# A nanobody against a DUF3237 family protein

Target, a DUF3237 family protein from Lactobacillaceae: MHNEFFLKMNIKLGEPLVIGQTDQGLFKVIPIIGGNFRGKLTGKVLAFGGDFNYRYDDCYSQAHARYILECEKECLYVDNTIDVDKNKSLLTHLHFTCDKNGKFGDFNYRTFLGKLVSGDKESVIIEVYEVKDNDK

Starting nanobody, numbered sequentially along the chain: QVQLQESGGGLVQPGGSLRLSCAASGSLNRLAVLGWYRQPPGKQREWVATITYSGRTLYADSVKGRFAISRDNAKNTVYLQMNDLKPEDTAVYYCNADNRLPTSWGQGTQVTVSS

Predicted complex (target, then binder):
Amino acid sequence: MHNEFFLKMNIKLGEPLVIGQTDQGLFKVIPIIGGNFRGKLTGKVLAFGGDFNYRYDDCYSQAHARYILECEKECLYVDNTIDVDKNKSLLTHLHFTCDKNGKFGDFNYRTFLGKLVSGDKESVIIEVYEVKDNDK
Amino acid sequence: QVQLQESGGGLVQPGGSLRLSCAASGSLNRLAVLGWYRQPPGKQREWVATITYSGRTLYADSVKGRFAISRDNAKNTVYLQMNDLKPEDTAVYYCNADNRLPTSWGQGTQVTVSS
Repeated sequence: MHNEFFLKMNIKLGEPLVIGQTDQGLFKVIPIIGGNFRGKLTGKVLAFGGDFNYRYDDCYSQAHARYILECEKECLYVDNTIDVDKNKSLLTHLHFTCDKNGKFGDFNYRTFLGKLVSGDKESVIIEVYEVKDNDK
Repeated sequence: QVQLQESGGGLVQPGGSLRLSCAASGSLNRLAVLGWYRQPPGKQREWVATITYSGRTLYADSVKGRFAISRDNAKNTVYLQMNDLKPEDTAVYYCNADNRLPTSWGQGTQVTVSS
């Protein structure tokens, strides 16, 4: 198995909506207010969705982002999750949900990984890789 | 990465007041969630208060009604007004800026409440 670069997203974030302390840590929702992506597909990040985020402690957090990409007049729903350790490479579990009858219907059955990379203070950069079988 | 520096700690009698300040050396943007934490002697660091860029505040139950967090975005400074101080408020107080990754911490300022 190997990973092939697929696309890179620049996701713009809004002011966190802090919900409060929970047994799992400080919970907040960070709005997604736009962005773009480029690569094997190019398009826009819609101004909808958010990162449902727990801060456990200095080192550890959980991020669960749900948002929508627009490409070629179709929408791709993104579900992207990570348990963050600030001292390690930041790989995410990324899944697309798409119209089965649309241009991107096969994405529902393809395997992707995200990689959180350094962004500016008001956005996050995610590199998306597709997991490929070496025989395919 | 933002550098944070606390000040304003000291020795105070029960029932007294202190105001802590935390100056940031870099720009704080609307994504930074600012807060105060404290570490009592021999205990783990615990959350005290949180403030967002627009000024929404949250407090730990143990300090509600006695402590007030505020921020001055023009001065890149966050404050903690501590009133009606009790011996159990004795701790090193830390300023925190949580901007997803990474989190930034100050070096801490000692507050001691003792008669």

All structures and outcomes here were predicted by computer, and none was measured in an experiment.

## CDR1 and CDR3

The predicted consequence of R30I+N99R was stronger binding than the starting design. In CDR1, R30 had formed a salt bridge with target E122, whereas I30 lay against target E15 and E122. Position 99 in CDR3 had no lasting target contact as either residue, and binder R100 lost touch with target L13. The contacts did not explain the gain or show which mutation caused it. This variant became the reference, the best design so far, on which the next was built.

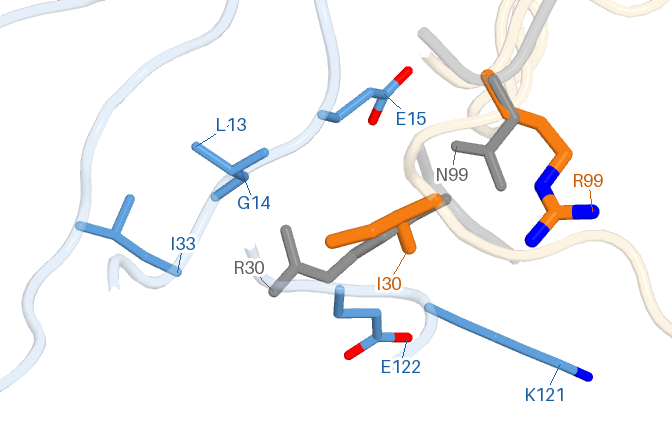
R30I+N99R near target E15 and E122, with old side chains in gray, new ones in orange and target residues in blue. In every panel, a dashed line is a polar contact in that particular model; the discussion ignores those that don't recur across predictions.

With T103Q, the binder was predicted to bind more tightly. This CDR3 position stayed against target R55, and the longer glutamine added a hydrogen bond to the backbone of target D57. Binder R99 and R100 gained backbone hydrogen bonds to target K28 and N53, respectively, while framework W105 left target D58. The extra polar reach may have helped seat the whole loop. T103Q was carried forward.

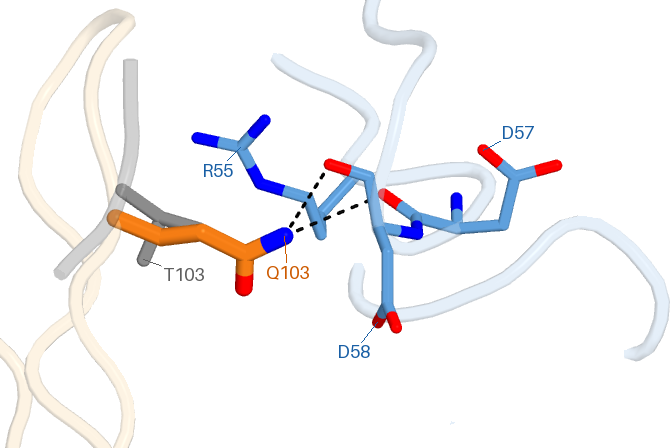
T103Q with target R55, D57 and D58.

## CDR2 and the target's E15–V18 stretch

T52H was a probable major impairment, and the variant could not be placed reliably on the target. In CDR2, T52 had hydrogen-bonded to target E15 while resting on target V18. Threonine suits that mixed site with its hydroxyl and methyl group, and a histidine ring may have been too bulky. The reference kept T52.

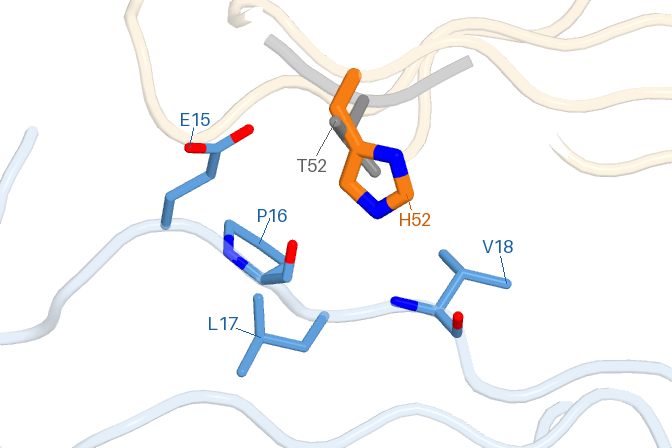
T52H with target E15, P16 and V18.

Once V33L+S54E was made, the binder was expected to grip far more loosely than the reference. In CDR1, L33 kept valine's contacts with target P16 and V18 and also reached target K28. In CDR2, E54 kept the backbone hydrogen bond to target E15 but replaced serine's side-chain bond with a nearby like charge. Binder T52 also lost contact with target V18. Repulsion was a plausible cause, though the leucine could not be cleared, and both mutations were dropped.

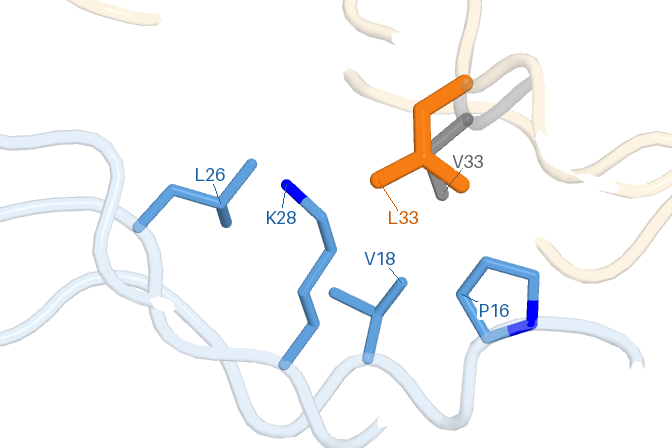
V33L with target P16, V18 and K28.

## CDR3 on the target's strands, with CDR2

Against the reference, R100W was predicted to leave a poorer binder. R100 had lain along target I30 and V124, with a salt bridge to target D51 and a backbone hydrogen bond to target N53. Tryptophan kept the hydrophobic contacts and added target A63, but made neither polar link. Binder R99 and L101 lost backbone hydrogen bonds too. Extra nonpolar surface apparently could not replace arginine's combination of a long aliphatic stem and a charged tip, so R100 stayed.

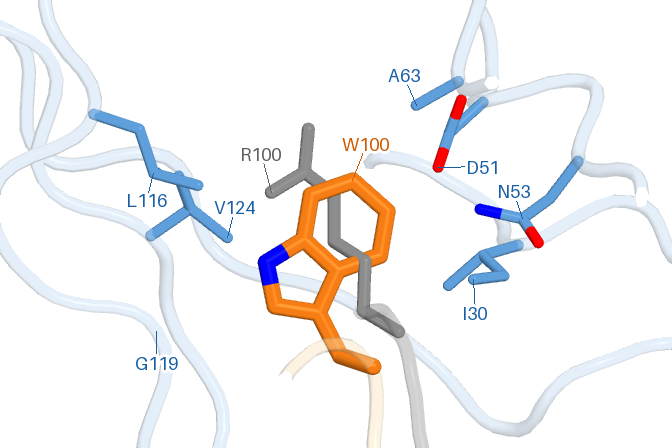
R100W among target I30, D51, N53, A63 and V124.

The computed consequence of Q103G was greatly weakened binding. Glycine only grazed target R55 and could not make glutamine's hydrogen bond to the backbone of target D57. The backbone bonds from binder R99 and R100 that had arrived with glutamine also disappeared. This supported the idea that Q103 steadied CDR3, and it was retained.

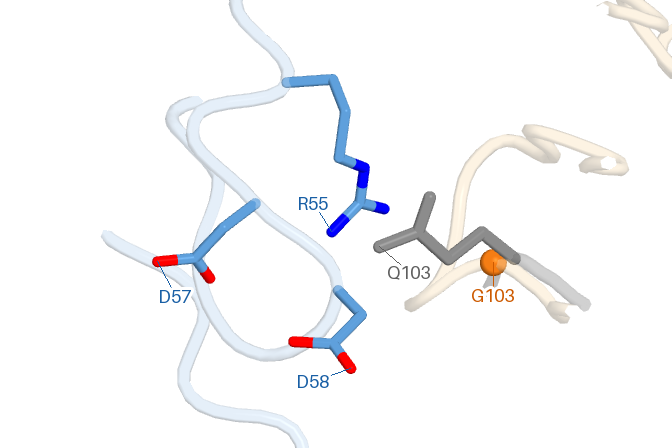
Q103G with target R55, D57 and D58.

With S54W+R100T, the binder appeared in the model to bind far less tightly, and no trustworthy complex emerged. The pair removed the serine hydroxyl that bonded to target E15 and the arginine that paired with target D51. Crowding in CDR2 or a vacancy under CDR3 could each have been responsible. Neither mutation was kept.

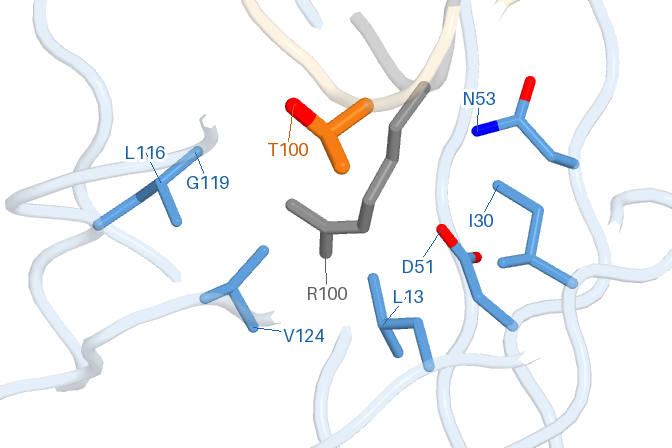
R100T with target I30, D51, N53 and V124.

Y53F+R100K was a probable severe impairment, conservative though both mutations were. In CDR2, Y53 had rested against target E15 and made a backbone hydrogen bond to it, whereas F53 hardly met it. K100 preserved the salt bridge to target D51 and the contacts with target I30 and V124, and added target L13, but lost the backbone bond to target N53. Keeping the charge was thus not enough in this pair, although the blame could not be divided. The reference stood.

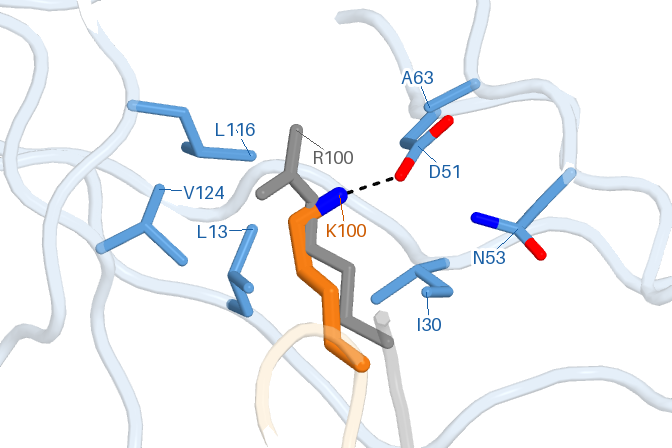
R100K with target L13, I30, D51, N53 and V124.

## The target's loop around D120

Once I30R was made, the binder was predicted to hold the target much more loosely than the reference. The restored arginine regained its salt bridge to target E122 and hydrogen-bonded to the backbone of target L13. However, binder Y53 and R99 lost their backbone bonds to target E15 and K28, so the local gains may have come at the expense of the other loops' fit. Isoleucine was favored in this background and stayed.

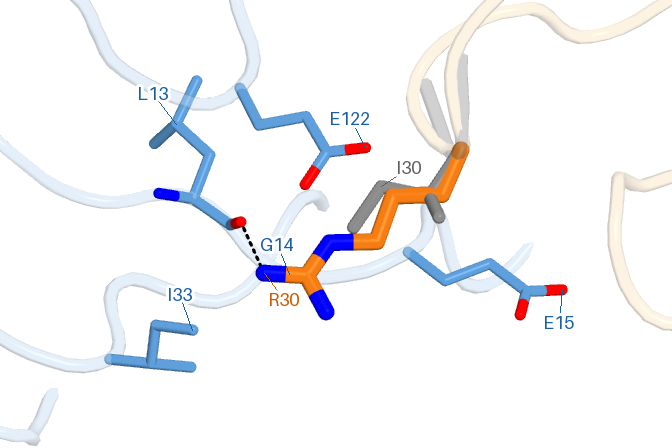
I30R with target L13, G14, E15 and E122.

Against the reference, P102E was predicted to give a better binder. The backbone hydrogen bond at this CDR3 position switched from target R55 to target D120, even though that put two acidic side chains close together. Binder L31 gained contacts with target D120 and K121, and binder V33 with target K28. Unlike proline, glutamate has a backbone NH and turns more freely, so the benefit may have come from the backbone rather than the charge. This variant became the reference.

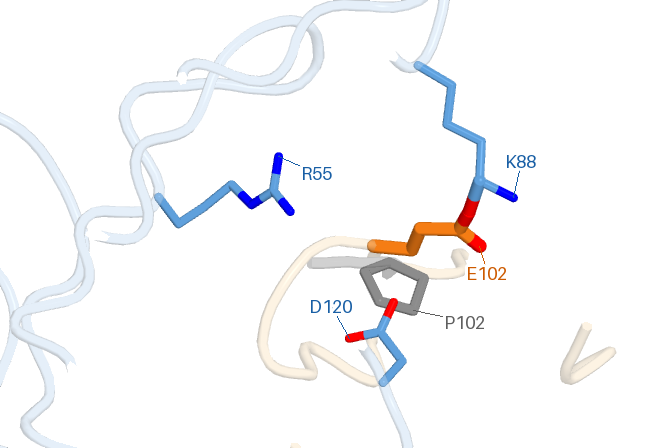
P102E with target R55, K88 and D120.

The predicted consequence of I30R on this new reference was roughly preserved binding. Arginine again bonded to target E122 and the backbone of target L13, and it kept the backbone hydrogen bond that I30 now made to target E122. This time no contacts were lost elsewhere, perhaps because the rearranged CDR3 held the binder more steadily. The same mutation could therefore fare differently as its surroundings changed. With no clear gain, I30 remained.

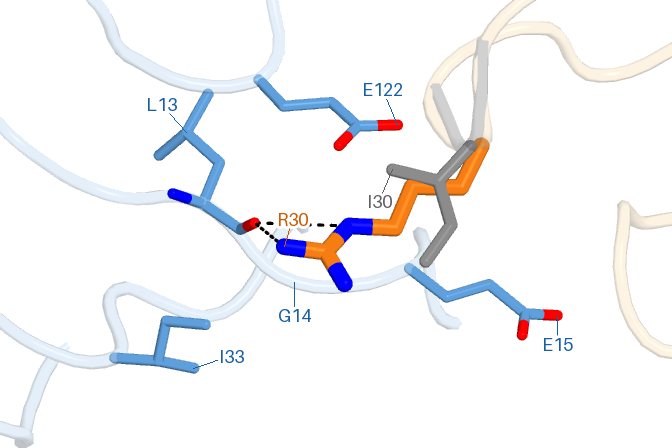
I30R in the P102E background, with target L13, E15 and E122.

With S54G+R100A, the binder was computed to bind much less tightly. G54 kept only the backbone hydrogen bond to target E15. R100 had by now been paired with target D51, hydrogen-bonded to target N53, G119 and D120, and nestled against target I30, A63 and V124. Alanine merely brushed this site. Emptying it was probably costly, but the missing serine hydroxyl may also have counted, and both mutations were discarded.

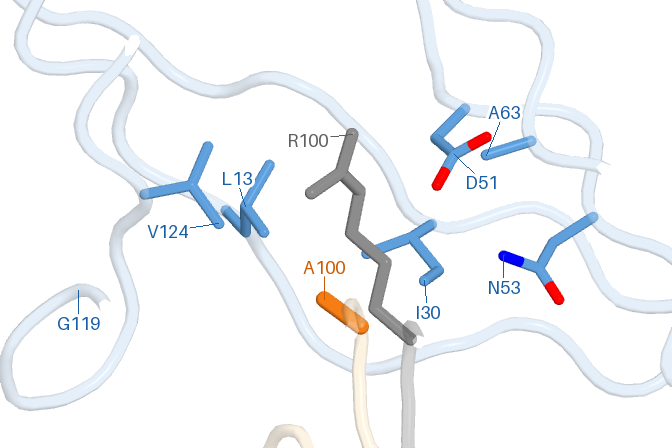
R100A with target I30, D51, N53, G119 and V124.

L101H was a probable large setback. In CDR3, L101 had leaned on target L116, G119 and D120, with backbone hydrogen bonds to target R55 and D120. Histidine touched target L90 and L116 but made neither bond, and binder L31 came away from target P16 and D120. A flat, polar ring seemed to fit this leucine-lined spot poorly, displacing the backbone. Leucine was retained.

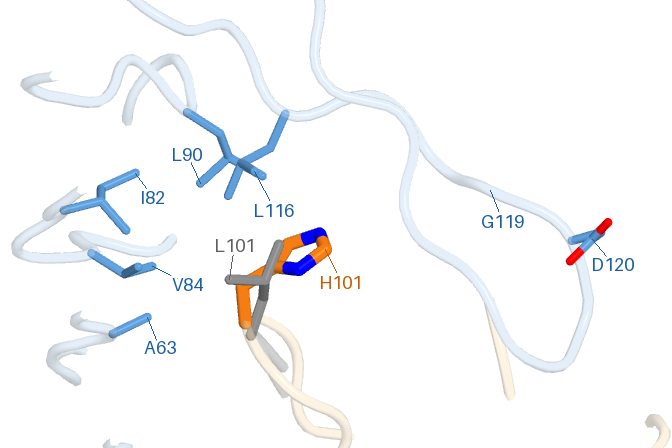
L101H with target L90, L116, G119 and D120.

## CDR1 and the flanks of CDR3

Once N29H+D98I was made, the expected grip was far looser than the reference's, and the binding mode was uncertain. In CDR1, N29 had hydrogen-bonded to the backbone of target D120. In CDR3, D98 had formed salt bridges with target K28 and R55, which isoleucine cannot do. Leaving those positive charges unpaired was a likely penalty, though N29H was never tested alone. Neither was adopted.

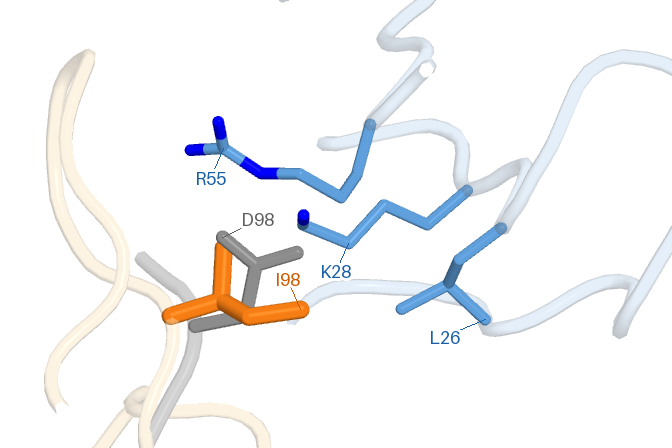
D98I laid onto the earlier design's pose, with target L26, K28 and R55.

Against the reference, L31W was predicted to make a much poorer binder. In CDR1, leucine had sat among target L13, P16, D120 and K121. Tryptophan left target D120 and spread onto target I30, E122, S123 and V124. Meanwhile, binder N29 and I30 lost interactions with target E122, and framework Y37 lost its hydrogen bond to target Q21. The large ring may have pushed its neighbors out of position, and L31 stayed.

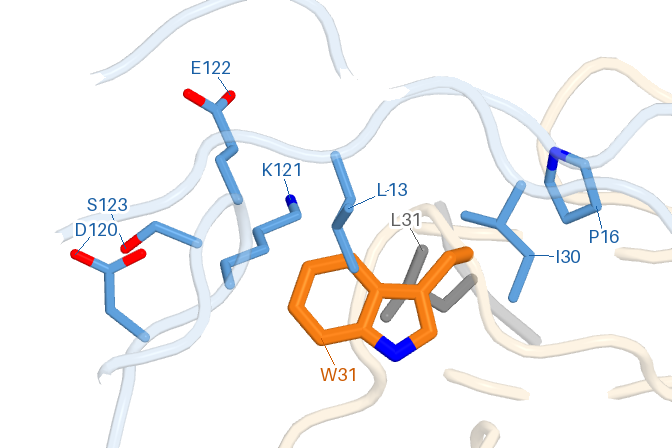
L31W with target L13, P16, I30 and D120–S123.

The modelled consequence of I30V was essentially unchanged binding. Valine still lay against target E15 and E122, though without the backbone hydrogen bond to the latter. Isoleucine's extra carbon apparently mattered little in this background, and the reference was left as it was.

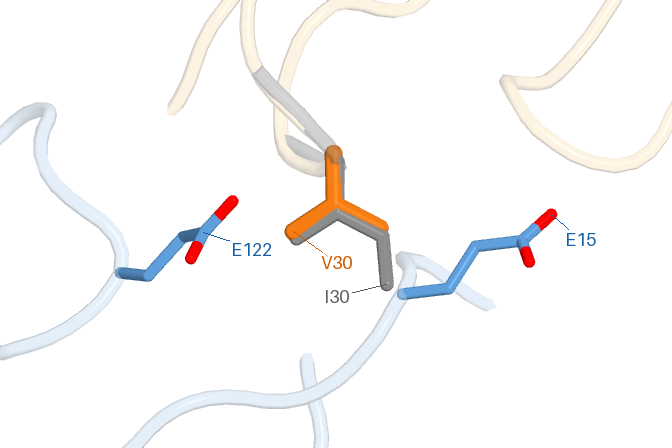
I30V with target E15 and E122.

With I30H+D98W, the binder was predicted to bind far less tightly, with no dependable position on the target. Histidine replaced the isoleucine beside target E15 and E122, and tryptophan removed the charge that paired with target K28 and R55. Since position 30 had recently tolerated both arginine and valine, suspicion fell more on D98W, but neither mutation was isolated. Both were set aside.

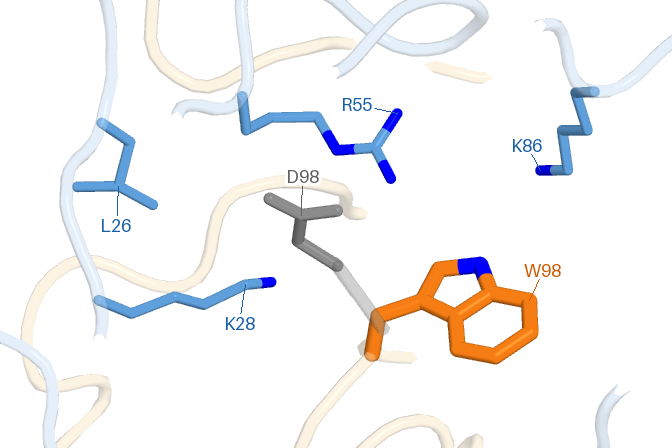
D98W with target L26, K28 and R55.

Q103V was a probable heavy loss. Valine touched target R55 and D58 but could not make glutamine's hydrogen bond, which in this reference went to the backbone of target D58. Contacts shifted as far away as CDR1, where binder N29, I30 and L31 lost links to target D120, E122 and P16, respectively. As with threonine and glycine, a shorter side chain seemed unable to secure this end of CDR3, so Q103 was kept.

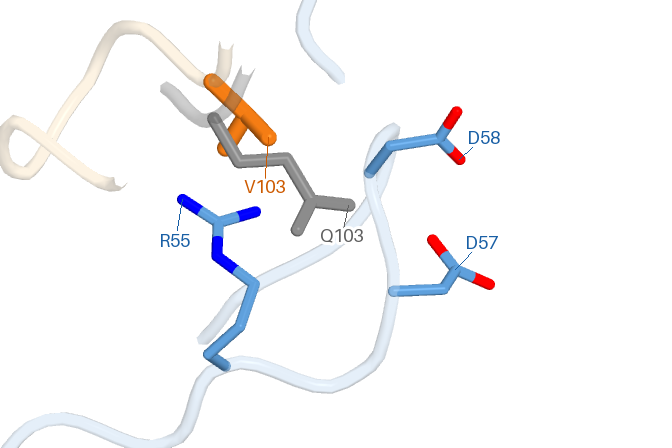
Q103V with target R55, D57 and D58.

## The whole interface

The best design carried R30I+N99R+P102E+T103Q. It had a confidently modelled interface and was predicted to bind far better than the starting nanobody.

Its sequence: QVQLQESGGGLVQPGGSLRLSCAASGSLNILAVLGWYRQPPGKQREWVATITYSGRTLYADSVKGRFAISRDNAKNTVYLQMNDLKPEDTAVYYCNADRRLEQSWGQGTQVTVSS

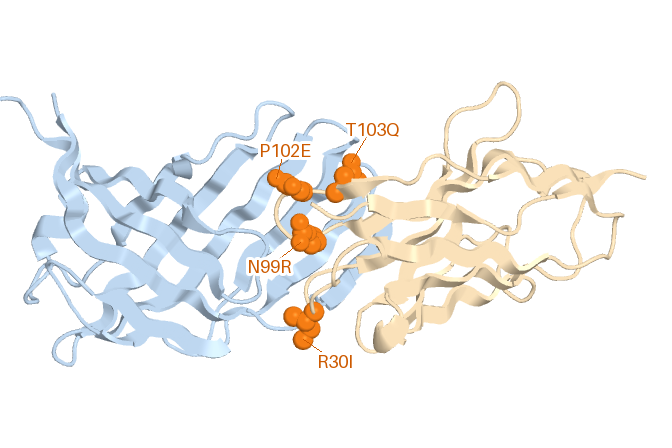
The final complex, with the target in pale blue, the binder in pale orange and side chains that differ from the start as orange spheres.

The predictions favored a CDR3 anchored by both side chains and backbone. They preferred arginine at binder position 100, spanning target I30 and V124 to reach D51, and leucine at 101 against target L116. Glutamate did better than proline at 102, beside target D120, and 103 called for glutamine's long polar reach to the target backbone at D57–D58. An acid at 98 facing target K28 and R55 also appeared important, although it was only changed in paired mutations.

In CDR2, the predictions favored small hydroxyl-bearing residues at 52 and 54 beside target E15, with Y53 between them. The evidence for 53 and 54 also came only from pairs. In CDR1, leucine suited position 31 against target L13 and P16, while position 30 accepted isoleucine, valine or arginine once E102 was present.

The changes to avoid, by these predictions, were bulky rings at 31, 52, 100 and 101, short side chains at 103, and probably an acid at 54 or a hydrophobic residue at 98. New local contacts were a poor guide when they came with the loss of backbone hydrogen bonds elsewhere in the interface.